# Side-chain swaps in an antibody Fv against a DUF448 protein

The target was a DUF448 domain-containing protein from Actinomycetota.

Target sequence: MTSERTCVGCRTRAPAELLLRVAIQGGSLRPGRNLPGRGAWLHPDLGCLNQAERRSAFGRALRHTGPIDTAGIRSHLEGLAPDRFAL

Starting Fv, with heavy and light chains each numbered sequentially: VH: QVQLQESGPGLVKPSETLSLTCTVSGYTINPFYSYGWIRQPPGKGLEWIGSILFNGHTYYNPSLKTRVTISVDTSKNQFSLKLSSVTAADTAVYYCARFRFKIDKPKGQLLLSVAIWGQGTMVTVSS VL: QSALTQPPSASGSPGQSVTISCTGTSSDVGYFEFVSWYQQHPGKAPKLMIYEVSKRPSGVPDRFSGSKSGNTASLTVSGLQAEDEADYYCSSNAESGLIVFGGGTKLTVL

In silico complex, binder last:
């Protein structure tokens, strides 16, 4: 039985195995189960990342003031998106 | 281009452990991708063995799960299969693979399909 | 035993169209919009032809098309050519993270 967590993007509960744990390391949002500090949970898709950014959810969930650099995690999630086929 | 290459012994004795390694080239293994194994007995169809997902979680075919271990070695850019207690029924071509995944959020379900296949390696279990 | 049922063989003449079926249940093919099709020539690894029911990866000709109705997915190969002679497999998920394949269909081009 896998424990559930709430995705900070879509606010839906999901098995933790389907979510990324993210935390702030040096001002950057990074995935990692064992990263030190306060963590948040996020579905590994661009939609939930976008929702979390629009709602400023990372700052609130991680108790962080100031900018949070999400470029690294966004780049990885873009690599997981279905390919766009040229027409 | 991402390429996947299987390596390991082509002959394994009954009751022993089948051990295969897949080397990934053209891309670095990371936790944002899913990898795993499929097999095909000679003249037969395809059977999914298992996949390792982001976060290190594994999904195994229920018919094999008591005998299967899939692991990743990021320092070597490799992932592996161990299948214990083999019999002649385990004789097959073994493919390593990179999987694509999608989370169906309304249903709370992980969906997997094979995206990139390795070349395949024949493993014979000799009785 | 395969979880998904395909006809064991299909055939057509060059230039014709052939449709290969893949029948599952309301818990797999009927439940998810997530069916893939693979082409396998003798002695070769399978190749992805269709994903997510009807999408084609780059490099797959548009004469390959996929569809789904209820618990049955279909691969249609139009304008048959000699190189289309191969085994074809469908796949879906029987539950979260559990991949199942059809038994395969040998397509012969007459």
């Amino acid at each position: 039985m896998t424990s559930e967590r709430t995705c900070v993007g879509c606010r839906t509960r999901a098995p933790a195995e389907l979510l990324l744990r993210v935390a702030i390391q040096g001002g950057s949002l990074r995935p990692g189960r064992n990263l030190p500090g306060r963590g948040a949970w996020l579905h590994p898709d661009l939609g939930c990342l976008n929702q979390a950014e629009r709602r400023s959810a990372f700052g609130r969930a991680l108790r962080h003031t100031g900018p949070i650099d999400t470029a690294g995690i966004r780049s990885h999630l873009e690599g997981l998106a279905p390919d766009r086929f040229a027409l | 281009q991402v390429q996947l290459q299987e390596s390991g012994p082509g002959l394994v004795k009954p009751s022993e452990t089948l051990s295969l390694t897949c080397t990934v080239s053209g891309y670095t293994i990371n936790p944002f991708y899913s990898y795993g194994w499929i097999r095909q007995p000679p003249g037969k169809g395809l059977e999914w063995i298992g996949s390792i997902l982001f976060n290190g979680h594994t999904y195994y075919n229920p018919s094999l799960k008591t005998r299967v271990t899939i692991s990743v070695d990021t320092s070597k850019n490799q992932f592996s299969l161990k299948l214990s207690s083999v019999t002649a029924a385990d004789t097959a071509v073994y493919y390593c693979a990179r999987f694509r995944f999608k989370i169906d959020k309304p249903k709370g379900q992980l969906l997997l399909s094979v995206a990139i296949w390795g070349q395949g390696t024949m493993v014979t279990v000799s009785s | 035993q395969s979880a998904l049922t395909q006809p064991p063989s299909a055939s057509g003449s060059p230039g014709q169209s052939v449709t290969i079926s893949c029948t599952g249940t309301s818990s797999d093919v009927g439940y998810f919009e997530f069916v893939s099709w693979y082409q396998q020539h003798p002695g070769k690894a399978p190749k992805l032809m269709i994903y997510e029911v009807s999408k084609r990866p780059s490099g797959v000709p548009d004469r390959f098309s996929g569809s789904k109705s209820g618990n049955t997915a279909s691969l249609t190969v139009s304008g048959l050519q000699a190189e289309d002679e191969a085994d074809y497999y469908c796949s879906s998920n029987a539950e979260s993270g559990l991949i199942v394949f059809g038994g395969g269909t040998k397509l012969t081009v007459l």

All structures and outcomes were computed predictions, and none was checked by experiment.

## Design 1: heavy G108N

Heavy G108, in CDR-H3, only grazed target L18. With asparagine there, the design was predicted to bind more tightly and became the template, the base for further swaps. The new side chain rested on target A14 and P15, probably covering surface that glycine could not reach.

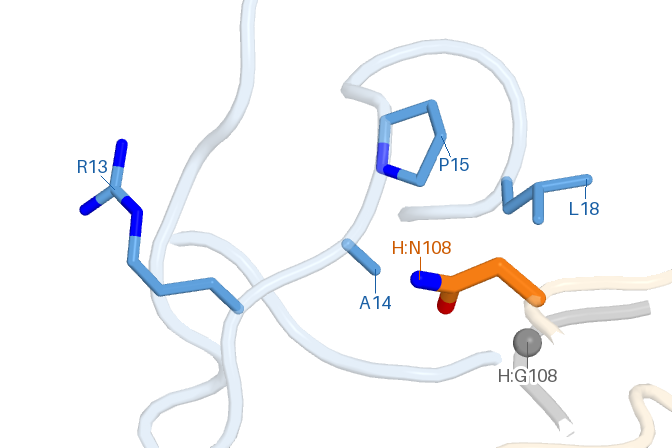
Heavy G108N, with the old residue gray, the new one orange, and target R13, A14, P15 and L18 blue. Here and below, any dashes link polar atoms that lie close in one sampled model; some don't hold up in repeat predictions, and the text doesn't count them.

## Design 2: heavy F54N/G56E

In CDR-H2, heavy F54 lay against target L18, L19, L20 and P44, while heavy G56 had no regular partner. The pair was predicted to bind more weakly and was dropped. Heavy N54 hydrogen-bonded to the backbone of target E17, and heavy E56 formed a salt bridge with target R33. These polar links apparently did not repay the lost nonpolar packing and the lost bond from heavy N55 to target R33.

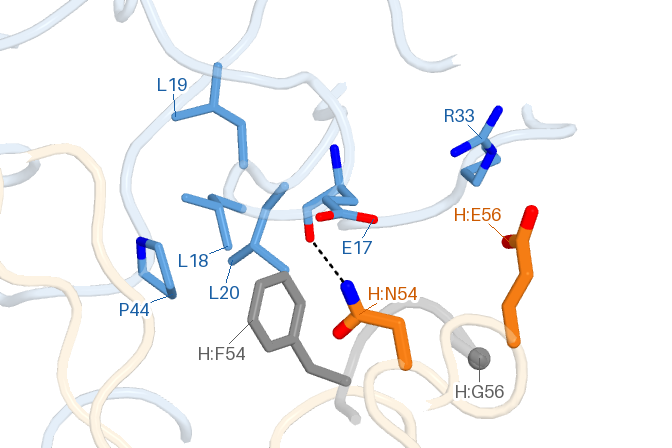
Heavy F54N/G56E near target E17, L20 and R33.

## Design 3: heavy F32V/F54N

Heavy F32, in CDR-H1, nestled among target L20, P31, I73, H76 and L77, and heavy F54 covered the neighboring leucine patch. This design was predicted to bind far more weakly, so the template stayed. Valine touched target P31, H76 and L80, and asparagine only target L20. Removing both rings may have left too little hydrophobic contact in this template.

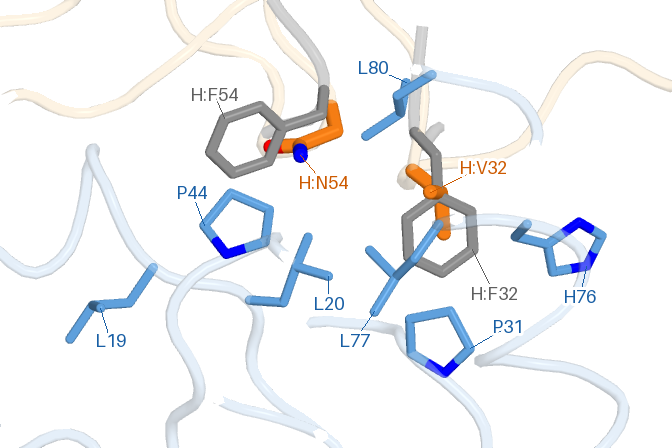
Heavy F32V/F54N with target L20, P31, H76 and L80.

## Design 4: heavy F54Y/Y59K/K105N

Heavy F54 sat on the leucine patch, heavy Y59 brushed target E17 and L18, and heavy K105 touched target H43 and formed a salt bridge with target D45. Predicted to bind far more weakly, the design was discarded. None of the new residues could be placed reliably, so the contacts offered no explanation.

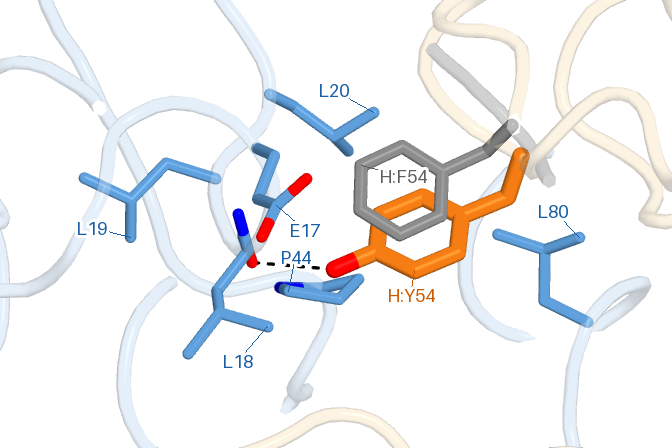
Heavy F54Y beside target L18, L19, L20 and P44.

## Design 5: heavy Y27L/Y33I and light S58R

In CDR-H1, heavy Y27 skimmed target H76 and heavy Y33 lay on target G79 and L80. Light S58, in CDR-L2, met target L87. Predicted binding was about the same, and the template was kept. Leucine found no lasting partner, isoleucine grazed target L80, and arginine brushed the target's tail. New packing of heavy R100 and A115 on target F85 may have offset these looser contacts.

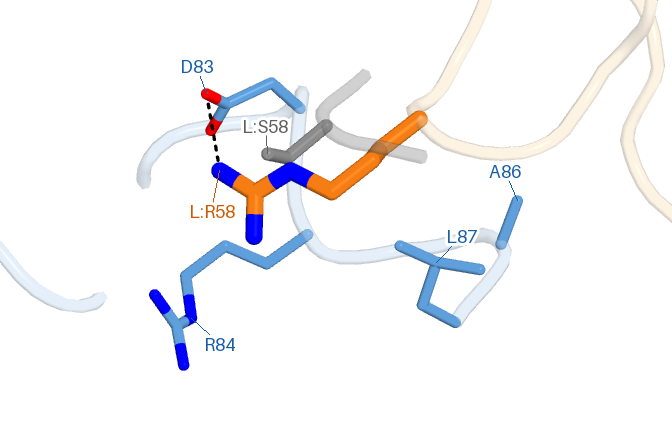
Light S58R near target D83, A86 and L87.

## Design 6: heavy F32Y/R100K/I103L

Heavy F32 occupied its largely nonpolar site. In CDR-H3, heavy R100 touched target P82, and heavy I103 touched target L18, H43 and P44. The combination was predicted to bind far more weakly and was set aside. Leucine kept the same partners and lysine added target F85 and a salt bridge to target D83, but tyrosine lost target L20, I73 and L77. Its hydroxyl may have suited that site poorly, though the swap was not isolated.

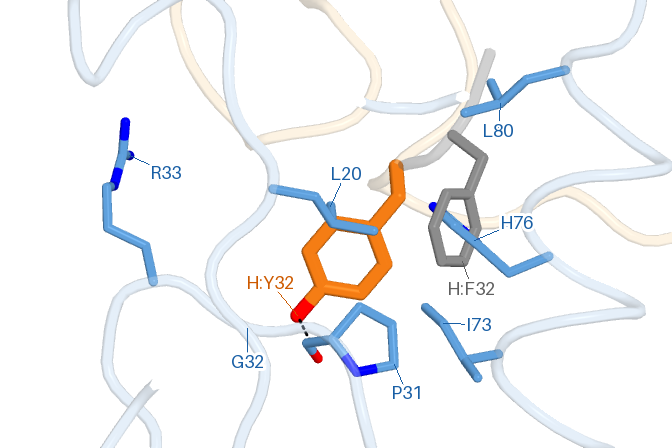
Heavy F32Y among target L20, P31, I73 and H76.

## Design 7: heavy F54V/N55R

Heavy F54 covered the leucine patch, while heavy N55 made backbone-mediated hydrogen bonds with target E17 and R33. With both replaced, the Fv was predicted to bind more weakly, and the template stood. Valine made no stable contact and arginine scarcely reached target L20, suggesting that CDR-H2 had given up packing and hydrogen bonds for little return.

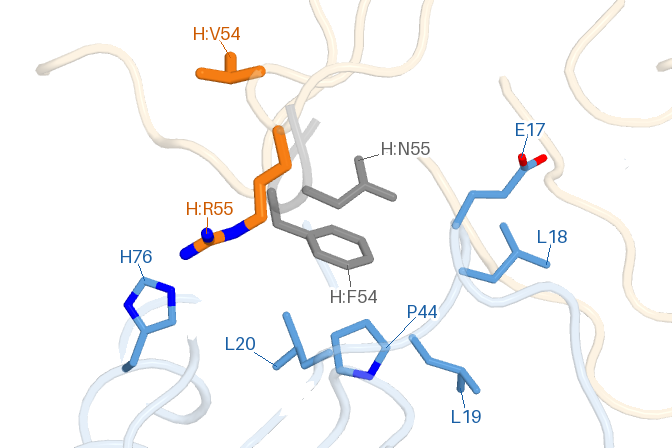
Heavy F54V/N55R with target E17, L18, L19 and L20.

## Design 8: heavy F32V

Heavy F32, the partner of target L20, P31, I73, H76 and L77, was now swapped alone. The design was predicted to bind about as tightly as the template and was not adopted. Valine met target P31, H76 and L80, and heavy Y33 gained a hydrogen bond to the backbone of target H76. The ring thus seemed dispensable, which tied the loss in design 3 to heavy F54N or to the pairing.

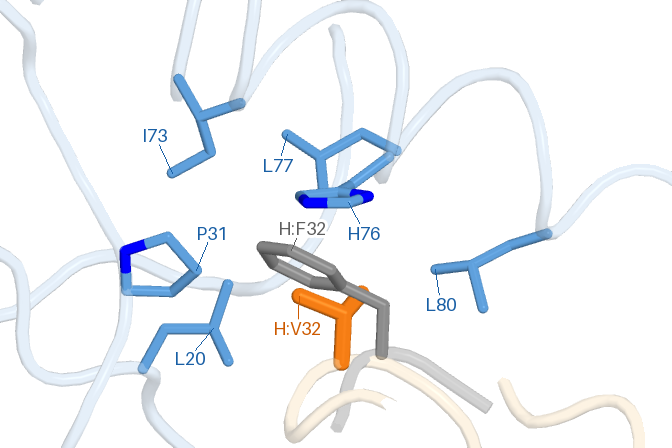
Heavy F32V among target L20, P31, H76 and L80.

## Design 9: heavy L53F/R100Y and light V29P

Heavy R100 leaned on target P82, whereas heavy L53 in CDR-H2 and light V29 in CDR-L1 had no consistent target contact. This design was predicted to bind more tightly, and all three swaps entered the template. Tyrosine spread over target L80, A81 and P82, while the other two positions stayed out of contact. A flat ring suited to this nonpolar stretch was a plausible cause, but indirect help from the other swaps could not be excluded.

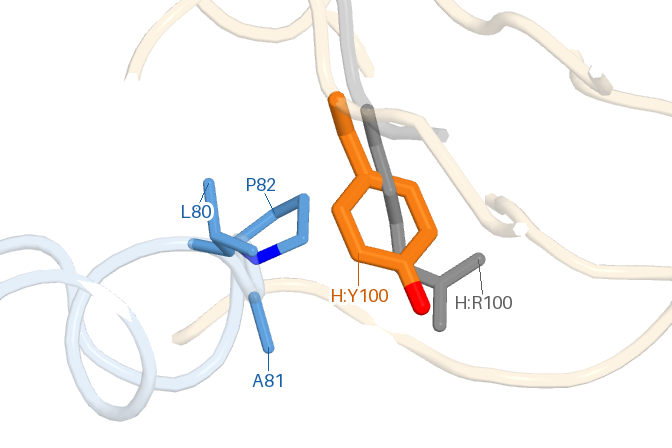
Heavy R100Y beside target L80, A81 and P82.

## Design 10: heavy F101L and light P57T

Heavy F101, in CDR-H3, spanned target P44 and L80, and light P57, in CDR-L2, rested on target P82. The resulting Fv was predicted to bind more weakly, so neither swap was kept. Leucine only skimmed the ring's partners, and threonine merely brushed target D83. Poorer nonpolar packing at either site could have been responsible.

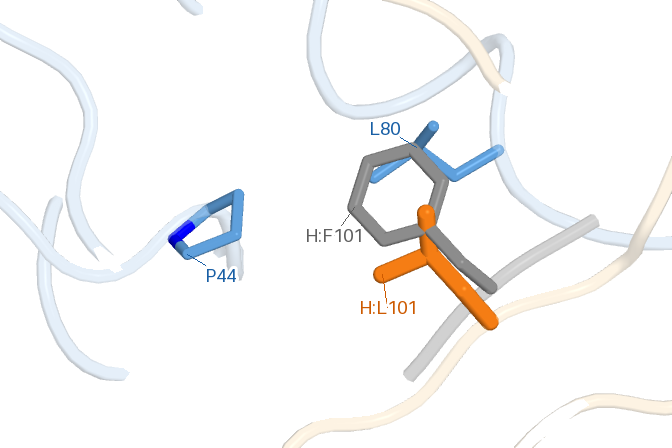
Heavy F101L with target P44 and L80.

## Design 11: heavy I103V

Heavy I103 contacted target L18, H43 and P44. Shortening it left predicted binding essentially unchanged, and the template retained isoleucine. Valine lost target H43 but held L18 and P44, so those nonpolar contacts were probably sufficient.

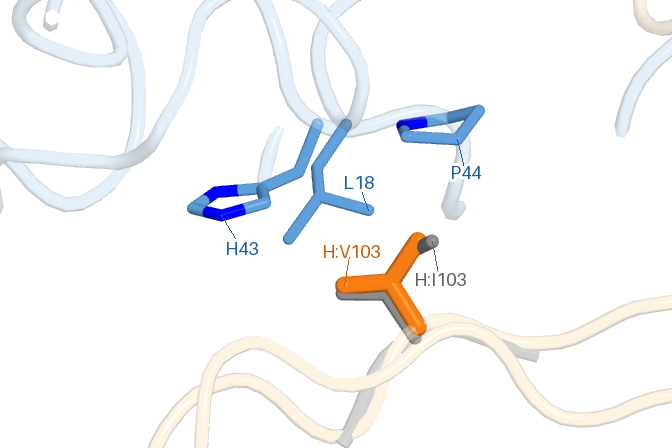
Heavy I103V near target L18, H43 and P44.

## Design 12: heavy F32G/F54G/I103T

Together, heavy F32, F54 and I103 covered a hydrophobic surface that included target L18, L20, P31, P44 and L77. The design was predicted to bind far more weakly and went no further. Heavy G32 made only glancing contacts, heavy G54 none that lasted, and threonine kept just target H43. Stripping so much nonpolar bulk likely left that surface poorly covered.

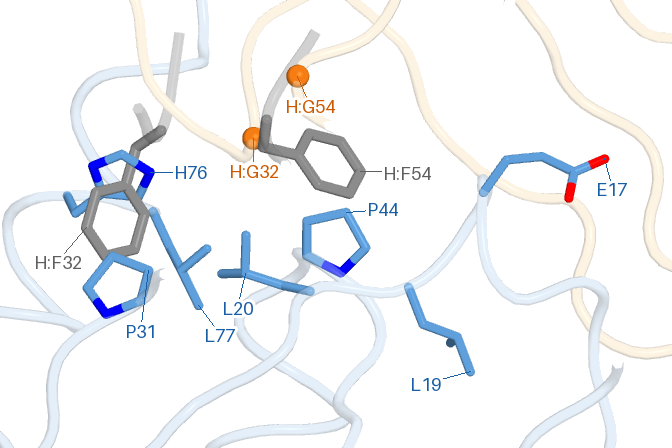
Heavy F32G/F54G with target L20, P31, P44 and H76.

## Design 13: light P57L

Light P57 sat against target P82. With leucine, the Fv was predicted to bind about equally well, and proline stayed in the template. Leucine touched target P82 and D83, and light S58 gained a backbone hydrogen bond with target D83. Either nonpolar side chain seemed adequate, with no evident benefit from the extra contacts.

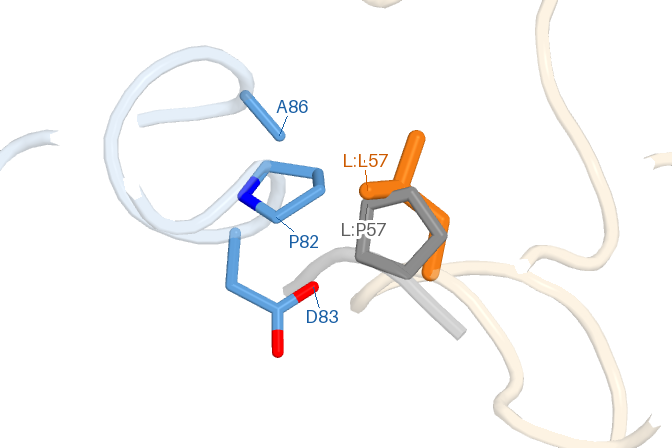
Light P57L beside target P82, D83 and A86.

## Design 14: heavy F54Y/F101M/I116A

Heavy F54 lay on the leucine patch, heavy F101 on target P44 and L80, and heavy I116, in CDR-H3, on target F85. The trio was predicted to bind more weakly and was not carried forward. Tyrosine grazed target L20, methionine grazed target P44, and alanine fell out of contact. Packing thinned at every site, so any of the swaps might have contributed.

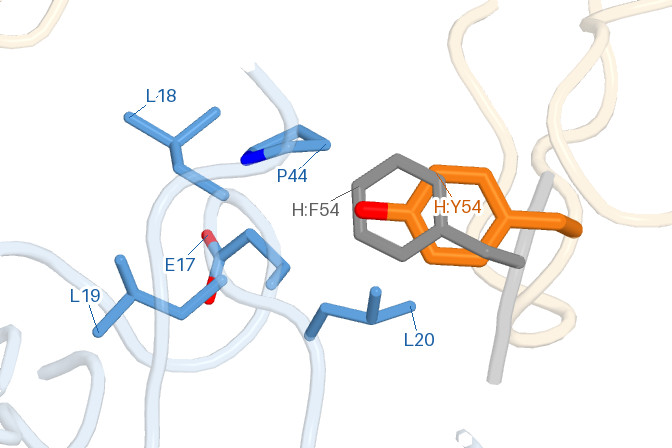
Heavy F54Y near target L18, L19, L20 and P44.

## Design 15: light Y51A

Light Y51, a framework residue, pressed against target P82. The alanine design was predicted to bind more weakly, so tyrosine remained. Alanine did not reach the target, and light L48 and P57 also lost target P82. The ring probably helped seat that proline against the light chain.

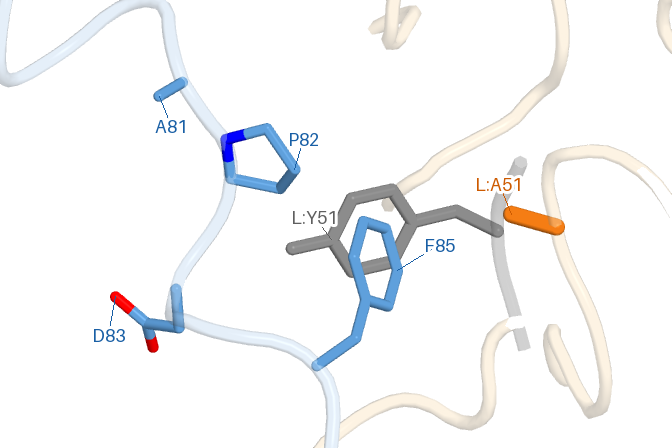
Light Y51A with target A81, P82, D83 and F85.

## Design 16: heavy F32V/F54N

Heavy F32 still touched target L20, P31, I73, H76 and L77, and heavy F54 touched target L18, L19, L20 and P44. On this template, the pair was predicted to bind more tightly and was kept. Valine retained all the ring's partners except target I73, and asparagine met target L20. Heavy Y33 gained packing on target H76 and G79, plus a hydrogen bond to the H76 backbone.

The same pair had been predicted to bind far more weakly in design 3, and only the swaps of design 9 separated the two templates. Those may have shifted how the target sat, letting valine keep target L20 and L77.

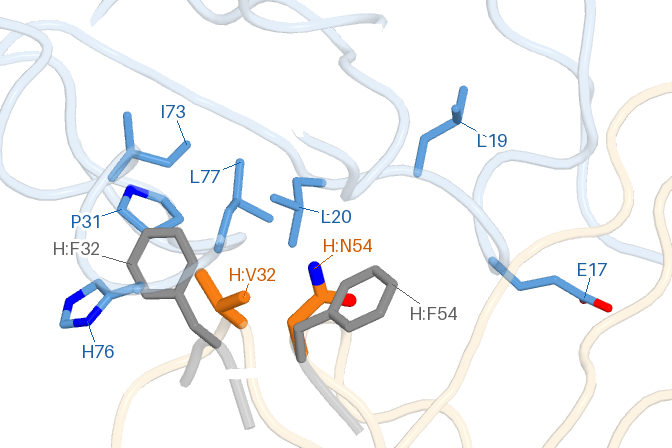
Heavy F32V/F54N among target L20, P31, H76 and L77.

## The best design and what the predictions favored

Design 16 was the best overall, predicted to bind far more tightly than the start. It carried heavy F32V/L53F/F54N/R100Y/G108N and light V29P.

Final sequence: VH: QVQLQESGPGLVKPSETLSLTCTVSGYTINPVYSYGWIRQPPGKGLEWIGSIFNNGHTYYNPSLKTRVTISVDTSKNQFSLKLSSVTAADTAVYYCARFYFKIDKPKNQLLLSVAIWGQGTMVTVSS VL: QSALTQPPSASGSPGQSVTISCTGTSSDPGYFEFVSWYQQHPGKAPKLMIYEVSKRPSGVPDRFSGSKSGNTASLTVSGLQAEDEADYYCSSNAESGLIVFGGGTKLTVL

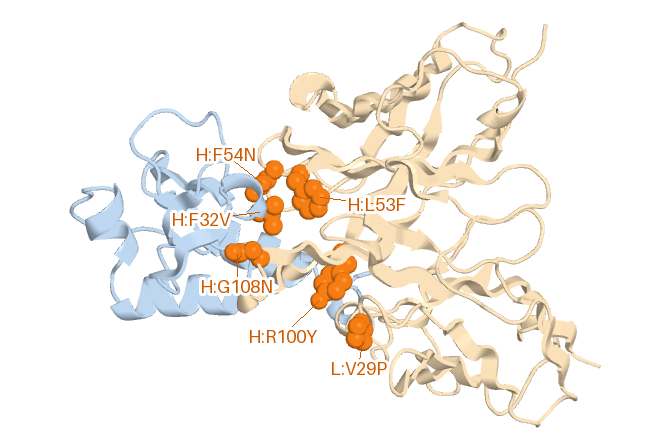
The final complex, with the target pale blue, the binder pale orange, and side chains that differ from the start as orange spheres.

The predictions mainly favored nonpolar cover of the target's leucines and prolines. For target P44 and L80 to P82, that meant aromatic rings at heavy 100, heavy 101 and light 51, although only the last was tested alone. Proline or leucine served at light 57, as did isoleucine or valine at heavy 103. Heavy 32 accepted phenylalanine or valine against target P31 and H76.

Among polar side chains, asparagine was favored over glycine at heavy 108, facing target A14 and P15. The best design also held hydrogen bonds from heavy Y33 and N55 and the salt bridge from heavy K105 to target D45, none tested in isolation.

The predictions disfavored alanine at light 51 and combinations that put tyrosine or glycine at heavy 32 or 54, or removed the ring at heavy 101. New salt bridges did not rescue designs that lost packing. Asparagine at heavy 54 was favored only alongside heavy V32 and the swaps of design 9, so outside that setting the predictions supported keeping phenylalanine.